User: Here is the target, an Hpt domain-containing protein from Eisenbergiella tayi: MKFLKMVLKDTSFKDLCDAMEEQDYEKAFRAVHTLKGVLLNLGLTVQGRYAAALTEALRGRQENEEIKPLFTQLVSSYGEMCSAIKELAETSETGGIQNG
And the starting nanobody: QVQLQESGGGLVQPGGSLRLSCSASGSTSGLLAMGWYRQALGKQRELVANITSGGYIYYIDSVKGRFTISRDNAKNMVYLQMNSLKPEDTAVYFCNAAVFRGPYPGLLDIYWGQGTQVTVSS

Folding the sequences together gives this model.
């Protein structure tokens, strides 16, 4: 519903992905910290916990062995969320009783 | 539109090895990640391993040290080398791809292969 549209417009996940591609851990920290806040405020607890773990791994703004696996895990979890959002959008637009 | 084609499943004995392959074709611009999920009978589909276009890798704990994911970015291929296979690895394995789709910066588009059966039994 309204909060799902807020996730779609949010740029913090894409900003995180771009920062990780550049290996710019300052930008990555700021992006994932914002993403964590967005996800938790919307009640997306699973994705929010993964974002929180990556936020903590990036707090030092230095490469360590946790960052890349946590990022890749978050990518998978975020993708699962996106699939669920698309399913809801399709059901809402086509699932009216007047169609059936 | 992205199409995924899997191969390499089969029947093996415990301790055996298999190598799964998956090719992505179609509109692969913006491809962020490819990976493998598996679904055992009566269970929900679970992530096994994922690899980003930048080469960043995640494995679930139960496969670490036994499975190796790799990717050929030029060919949009992903591979899963499965060693020291156990009966609990028995499942249908699905290839997965995540692609950024405009115009929504927060949206990944997710594609799935048809699945390939891996059976580990004596």
């Amino acid at each position: 519903m309204k909060f799902l549209k807020m996730v779609l417009k949010d740029t913090s996940f894409k900003d995180l992905c771009d920062a990780m591609e550049e290996q710019d851990y300052e930008k990555a920290f700021r992006a994932v910290h914002t993403l964590k806040g967005v996800l938790l405020n919307l009640g997306l607890t699973v994705q929010g916990r993964y974002a929180a773990a990556l936020t903590e791994a990036l707090r030092g703004r230095q490469e360590n062995e946790e960052i890349k696996p946590l990022f890749t895990q978050l990518v998978s979890s975020y993708g699962e969320m996106c699939s669920a959002i698309k399913e809801l959008a399709e059901t809402s637009e086509t699932g009216g009783i007047q169609n059936g | 539109q992205v199409q995924l084609q899997e191969s390499g499943g089969g029947l093996v004995q415990p301790g055996g090895s298999l190598r799964l392959s998956c090719s992505a074709s179609g509109s692969t611009s913006g491809l962020l990640a490819m990976g493998w999920y598996r679904q055992a009978l009566g269970k929900q589909r679970e992530l096994v391993a994922n690899i980003t276009s930048g080469g960043y890798i995640y494995y679930i704990d139960s496969v670490k040290g036994r499975f190796t994911i790799s990717r050929d970015n030029a060919k949009n291929m992903v591979y899963l080398q499965m060693n020291s296979l156990k009966p609990e690895d028995t499942a249908v394995y699905f290839c997965n791809a995540a692609v950024f789709r405009g115009p929504y910066p927060g949206l990944l588009d997710i594609y799935w292969g048809q699945g390939t059966q891996v059976t580990v039994s004596s």
Where do they meet?

Reply: On a mostly helical face of the target. The binder's CDR3 lies over target residues from L8 to C17 and Y78 to K86, while CDR2 meets M20 and the stretch from K68 to S76. CDR1 and the framework also make contact. Numbering is sequential along each chain, not by an antibody scheme. All structures and outcomes here are computed, and none has been measured.

User: The binder's L107, in CDR3, rests against target L8 and C82. Rank L107G against the starting design.

Reply: The starting design is predicted to bind far more strongly. The candidate has no reliable docking position, probably because glycine leaves that hydrophobic patch uncovered.

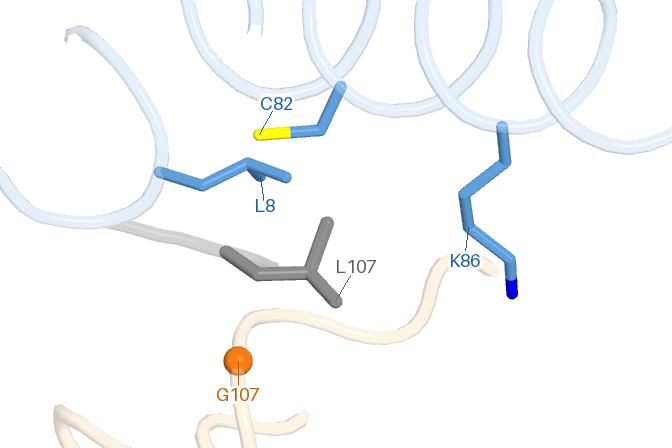
L107G overlaid on the earlier pose by target L8, C82 and K86, with the old side chain gray, the new one orange and target residues blue. The close-ups each come from a single predicted structure, whose polar contacts are dashed; a bond that most other predictions lack is treated as absent in the text.

User: CDR3's I110 lies against target G79. Would I110K bind less well?

Reply: Yes, less well in the prediction. Lysine still meets G79, but hydrogen bonds from binder Y37 to target E80 and binder N50 to target S76 disappear. A long, charged side chain may disturb how the nanobody sits.

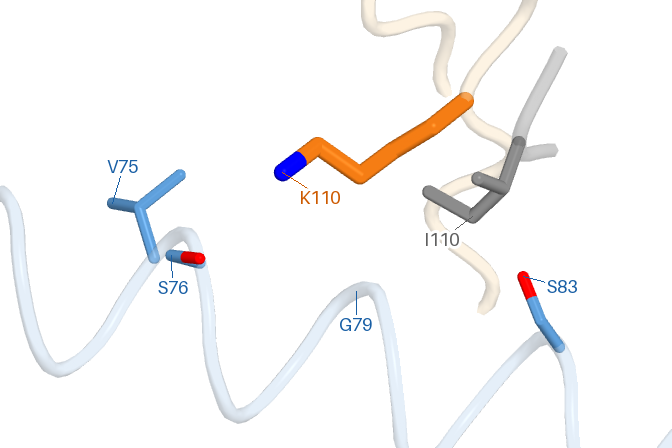
I110K with target V75, S76, G79 and S83.

User: D109, also in CDR3, only grazes target K86. Does D109S improve complementarity?

Reply: No, predicted binding worsens sharply, with no dependable placement. The aspartate may matter through attraction to the lysine or by shaping the loop.

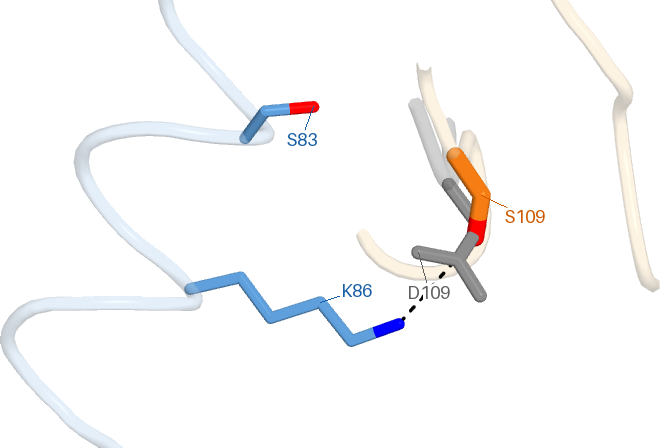
D109S with target S83 and K86.

User: CDR3's Y104 leans on target L8. Evaluate Y104G.

Reply: It is expected to underperform badly, and the complex becomes uncertain. Losing the ring probably both uncovers L8 and loosens the loop.

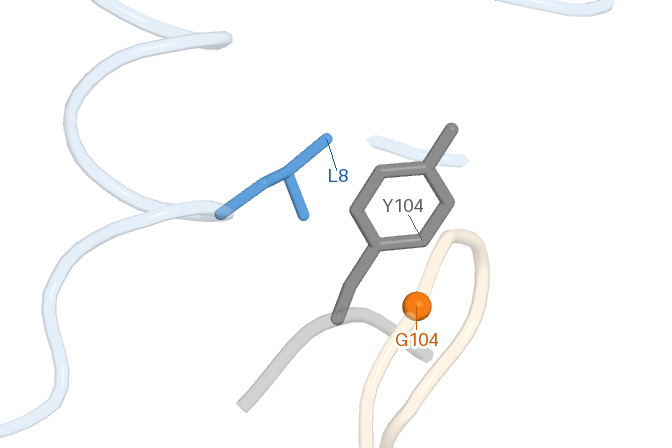
Y104G overlaid on the earlier pose by target L8.

User: The backbone of CDR3's G106 hydrogen-bonds to target Y78 and to the backbone of target L8. Is G106A predicted to strengthen or weaken binding?

Reply: Predicted to strengthen it, so this becomes the best design so far. Alanine keeps the Y78 bond and trades the L8 bond for packing, which may suit this spot slightly differently enough to explain the gain.

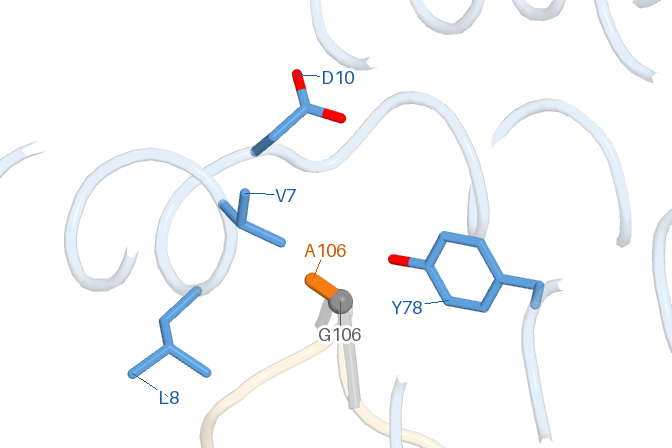
G106A with target V7, L8, D10 and Y78.

User: With A106 touching target L8 and bonded to target Y78, does A106F help or hurt?

Reply: It helps in the prediction and is carried forward. The ring gives up both contacts and lies across target D10, T11 and K14, apparently finding another surface to cover.

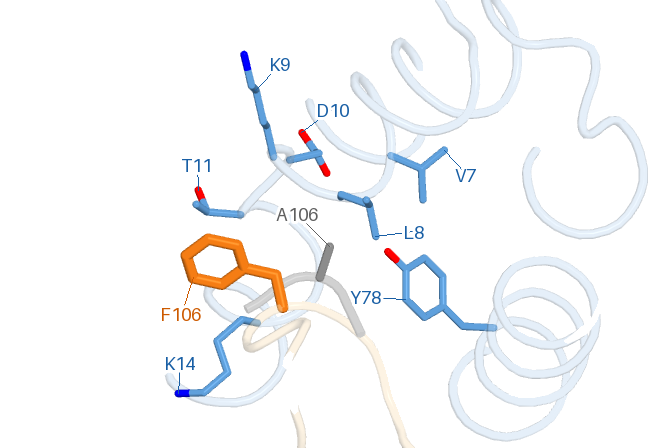
A106F with target L8, D10, T11, K14 and Y78.

User: F106 now covers target D10, T11 and K14. Rank F106Y against the best design so far.

Reply: They look equivalent in predicted binding, so F106 stays. Tyrosine covers the same residues plus target K9, and its hydroxyl seems to add little.

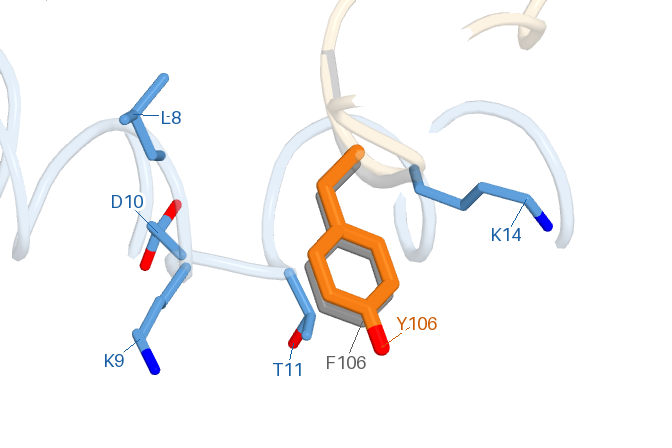
F106Y with target K9, D10, T11 and K14.

User: Would F106I, replacing the same ring, bind less well?

Reply: Yes, it is modelled as weaker. Isoleucine meets target L8 and K9 instead. Its branched shape may allow neither a ring's reach nor a small residue's close approach.

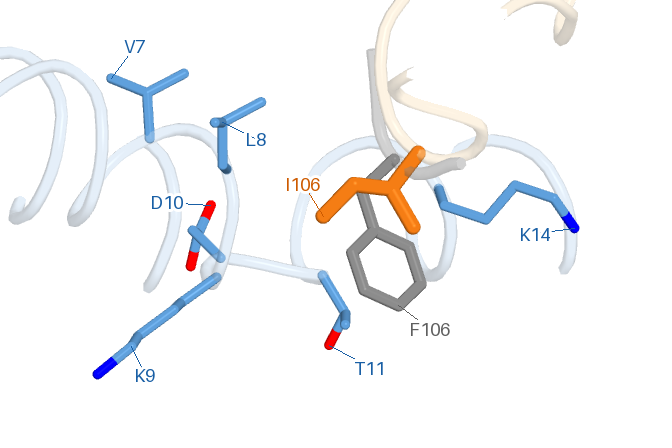
F106I with target L8, K9, D10, T11 and K14.

User: CDR3's F100 sits against target F13, K14 and C17. Does F100N improve complementarity?

Reply: No, predicted binding is much worse, and no convincing pose emerges. A small polar amide is probably a poor substitute for a ring on this largely nonpolar patch.

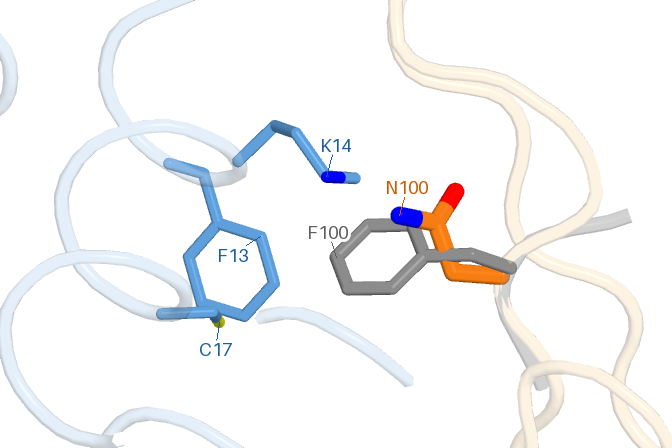
F100N overlaid on the earlier pose by target F13, K14 and C17.

User: Binder L107 now touches target L8, C82 and K86. Evaluate L107I.

Reply: It is expected to fall far short, with its docking left uncertain. Isoleucine is similarly hydrophobic but branches nearer the backbone, so this position seems to need leucine's shape as well.

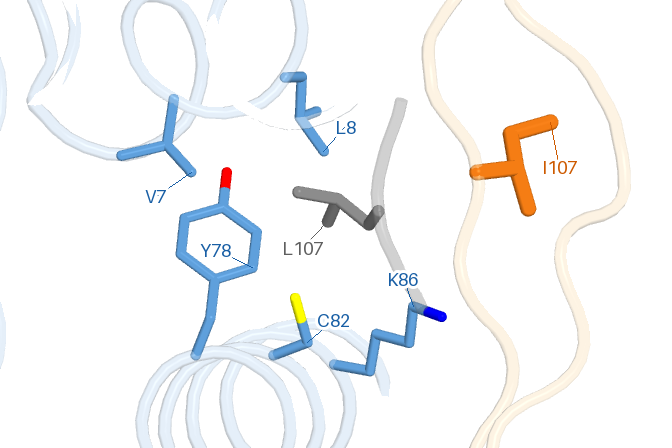
L107I overlaid on the earlier pose by target L8, Y78, C82 and K86.

User: A33, in CDR1, just brushes target V75. Is A33K predicted to strengthen or weaken binding?

Reply: Predicted to weaken it greatly, leaving no trustworthy pose. There is probably little room for a long, charged side chain beside that valine.

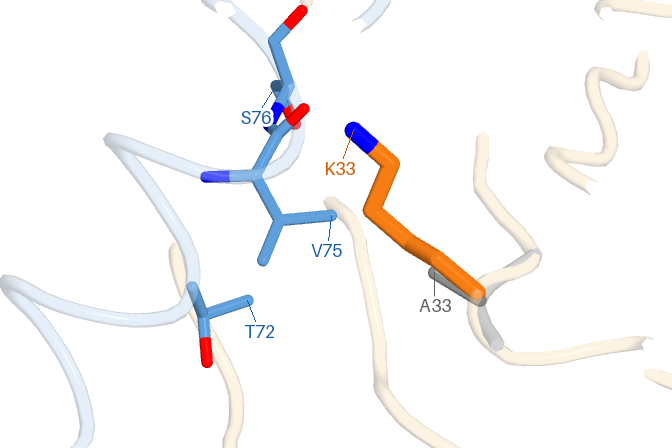
A33K overlaid on the earlier pose by target T72, V75 and S76.

User: CDR2's Y58 lies along target P69, T72 and Q73 and hydrogen-bonds to Q73. Does Y58Q help or hurt?

Reply: It hurts badly in the prediction, and the binder finds no clear seat. Glutamine can hydrogen-bond too, so the loss is likely the ring's broad face against the helix.

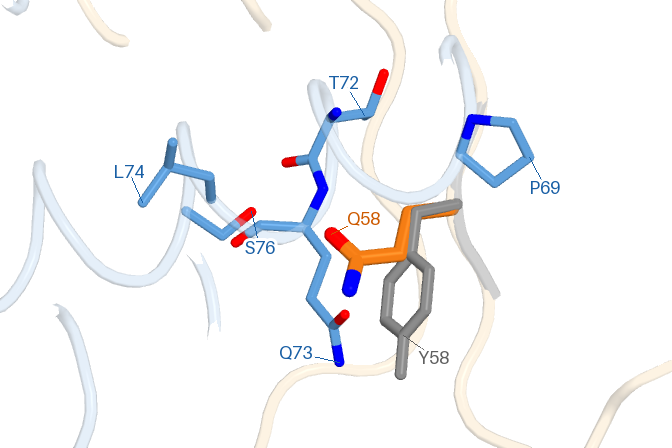
Y58Q overlaid on the earlier pose by target P69, T72 and Q73.

User: G54, in CDR2, has no lasting contact with the target. Rank G54K against the best design so far.

Reply: The candidate is predicted to be stronger and takes over, carrying K54 and F106. The lysine rests against target E21, where opposite charges plausibly help, although no salt bridge appears. Binder N50 also gains a hydrogen bond to the backbone of target T72.

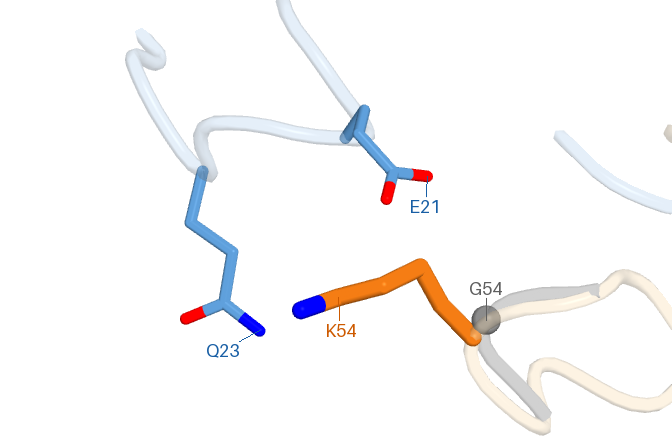
G54K with target E21 and Q23.

User: Binder F106 currently spans target K9, D10, T11 and K14. Would reverting it with F106G bind less well?

Reply: No, about as well by prediction, so F106 remains. Glycine hydrogen-bonds to target Y78 and the backbones of target L8 and D10, which may offset the missing ring. The contacts don't explain why glycine trailed earlier, though the design now includes K54.

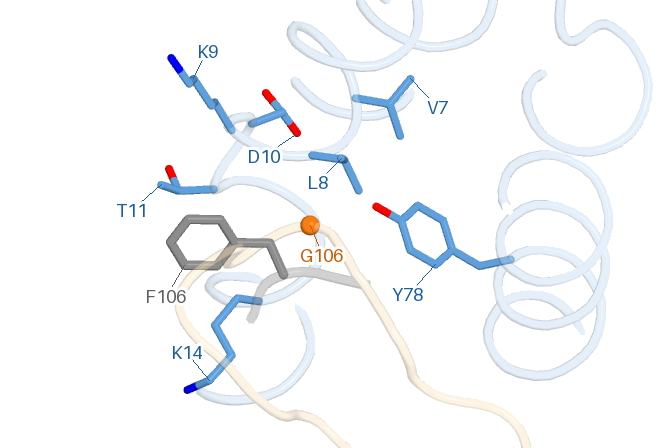
F106G with target L8, K9, D10, T11, K14 and Y78.

User: Back to binder A33 and its light touch on target V75. Does A33G improve complementarity?

Reply: No, predicted binding worsens. Glycine makes no consistent contact, and binder K54 leaves target E21. Alanine's methyl may fill a small space or steady CDR1.

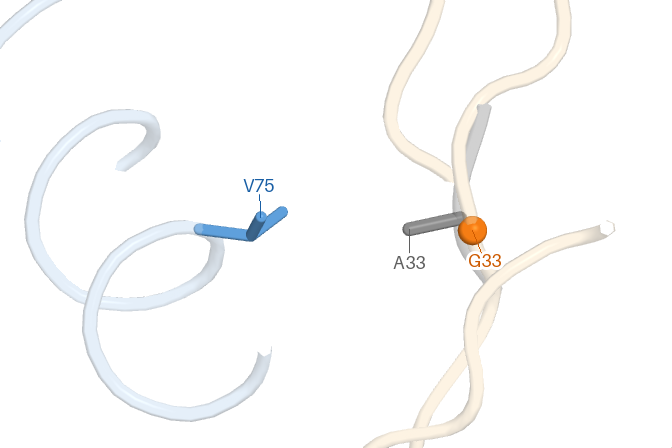
A33G with target V75.

User: Binder L107 still meets target L8, C82 and K86. Evaluate L107G with K54 and F106 in place.

Reply: It is expected to underperform by a wide margin. The glycine loses hold of the target, the binder shifts, and its F106 slips off target K14. The leucine seems to anchor the loop.

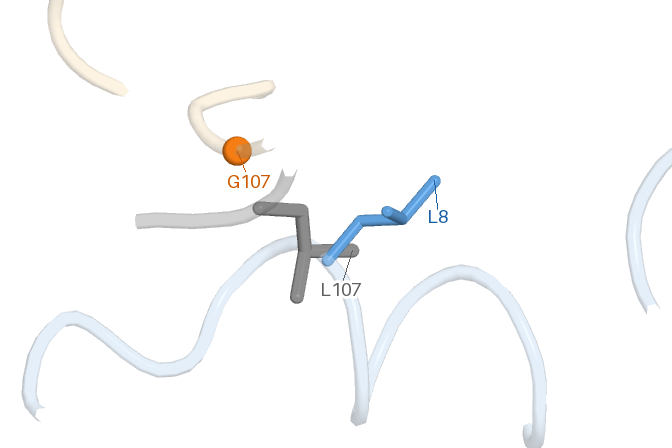
L107G by target L8, with the earlier binder overlaid on the new pose.

User: CDR1's L32 rests on target V75. Is L32I predicted to strengthen or weaken binding?

Reply: Neither, as predicted binding stays about the same, and L32 is kept. Isoleucine only skims target C17 and V75, suggesting that exact shape matters less here.

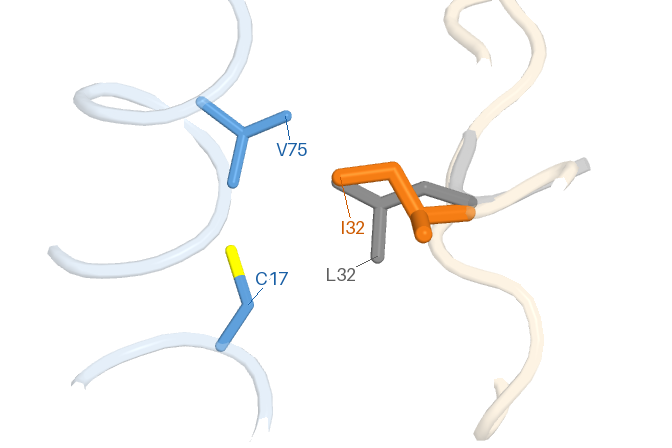
L32I with target C17 and V75.

User: Binder I110 still lies against target G79. Does I110T help or hurt?

Reply: Neither, in the prediction, so I110 stays. Threonine keeps that contact and adds a hydrogen bond to target S83. Unlike lysine, it is compact and branched like isoleucine, which may be enough.

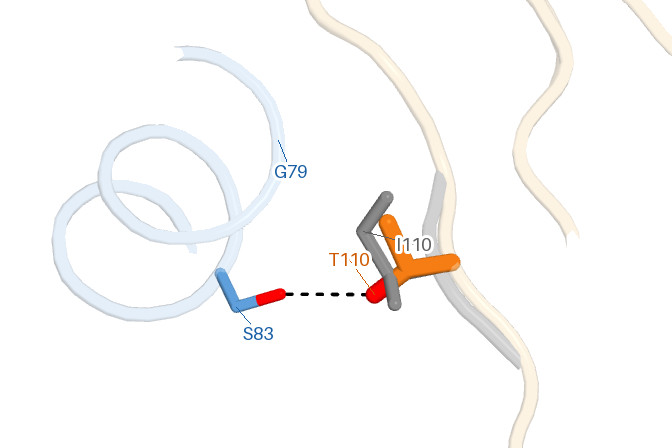
I110T with target G79 and S83.

User: Which design comes out best overall?

Reply: The one with G54K+G106F, predicted to bind far better than the start and with a confidently modelled interface: QVQLQESGGGLVQPGGSLRLSCSASGSTSGLLAMGWYRQALGKQRELVANITSKGYIYYIDSVKGRFTISRDNAKNMVYLQMNSLKPEDTAVYFCNAAVFRGPYPFLLDIYWGQGTQVTVSS

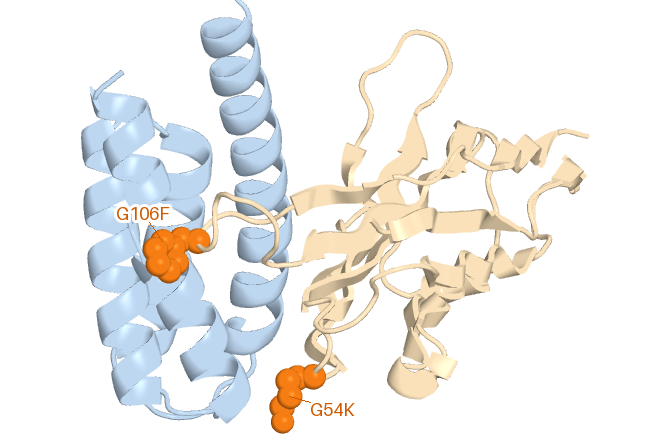
The final complex, with the target pale blue, the binder pale orange and side chains that differ from the start as orange spheres.

User: What does this target want from a binder?

Reply: The predictions favor rings at binder Y58 against target P69, T72 and Q73, at F100 against target F13, K14 and C17, and at Y104 against target L8. They also favor leucine at binder 107, over target L8 and C82, and aspartate at 109, which forms a salt bridge with target K86 in the final model.

Lysine at binder 54 suits target E21. Position 106 does well with an aromatic ring or, alongside K54, glycine. Position 33 prefers alanine, 32 accepts leucine or isoleucine, and 110 accepts isoleucine or threonine.

The predictions argue against shrinking the side chains at binder 58, 100, 104, 107 or 109, against isoleucine at 106 or 107, against lysine at 33 or 110, and against glycine at 33.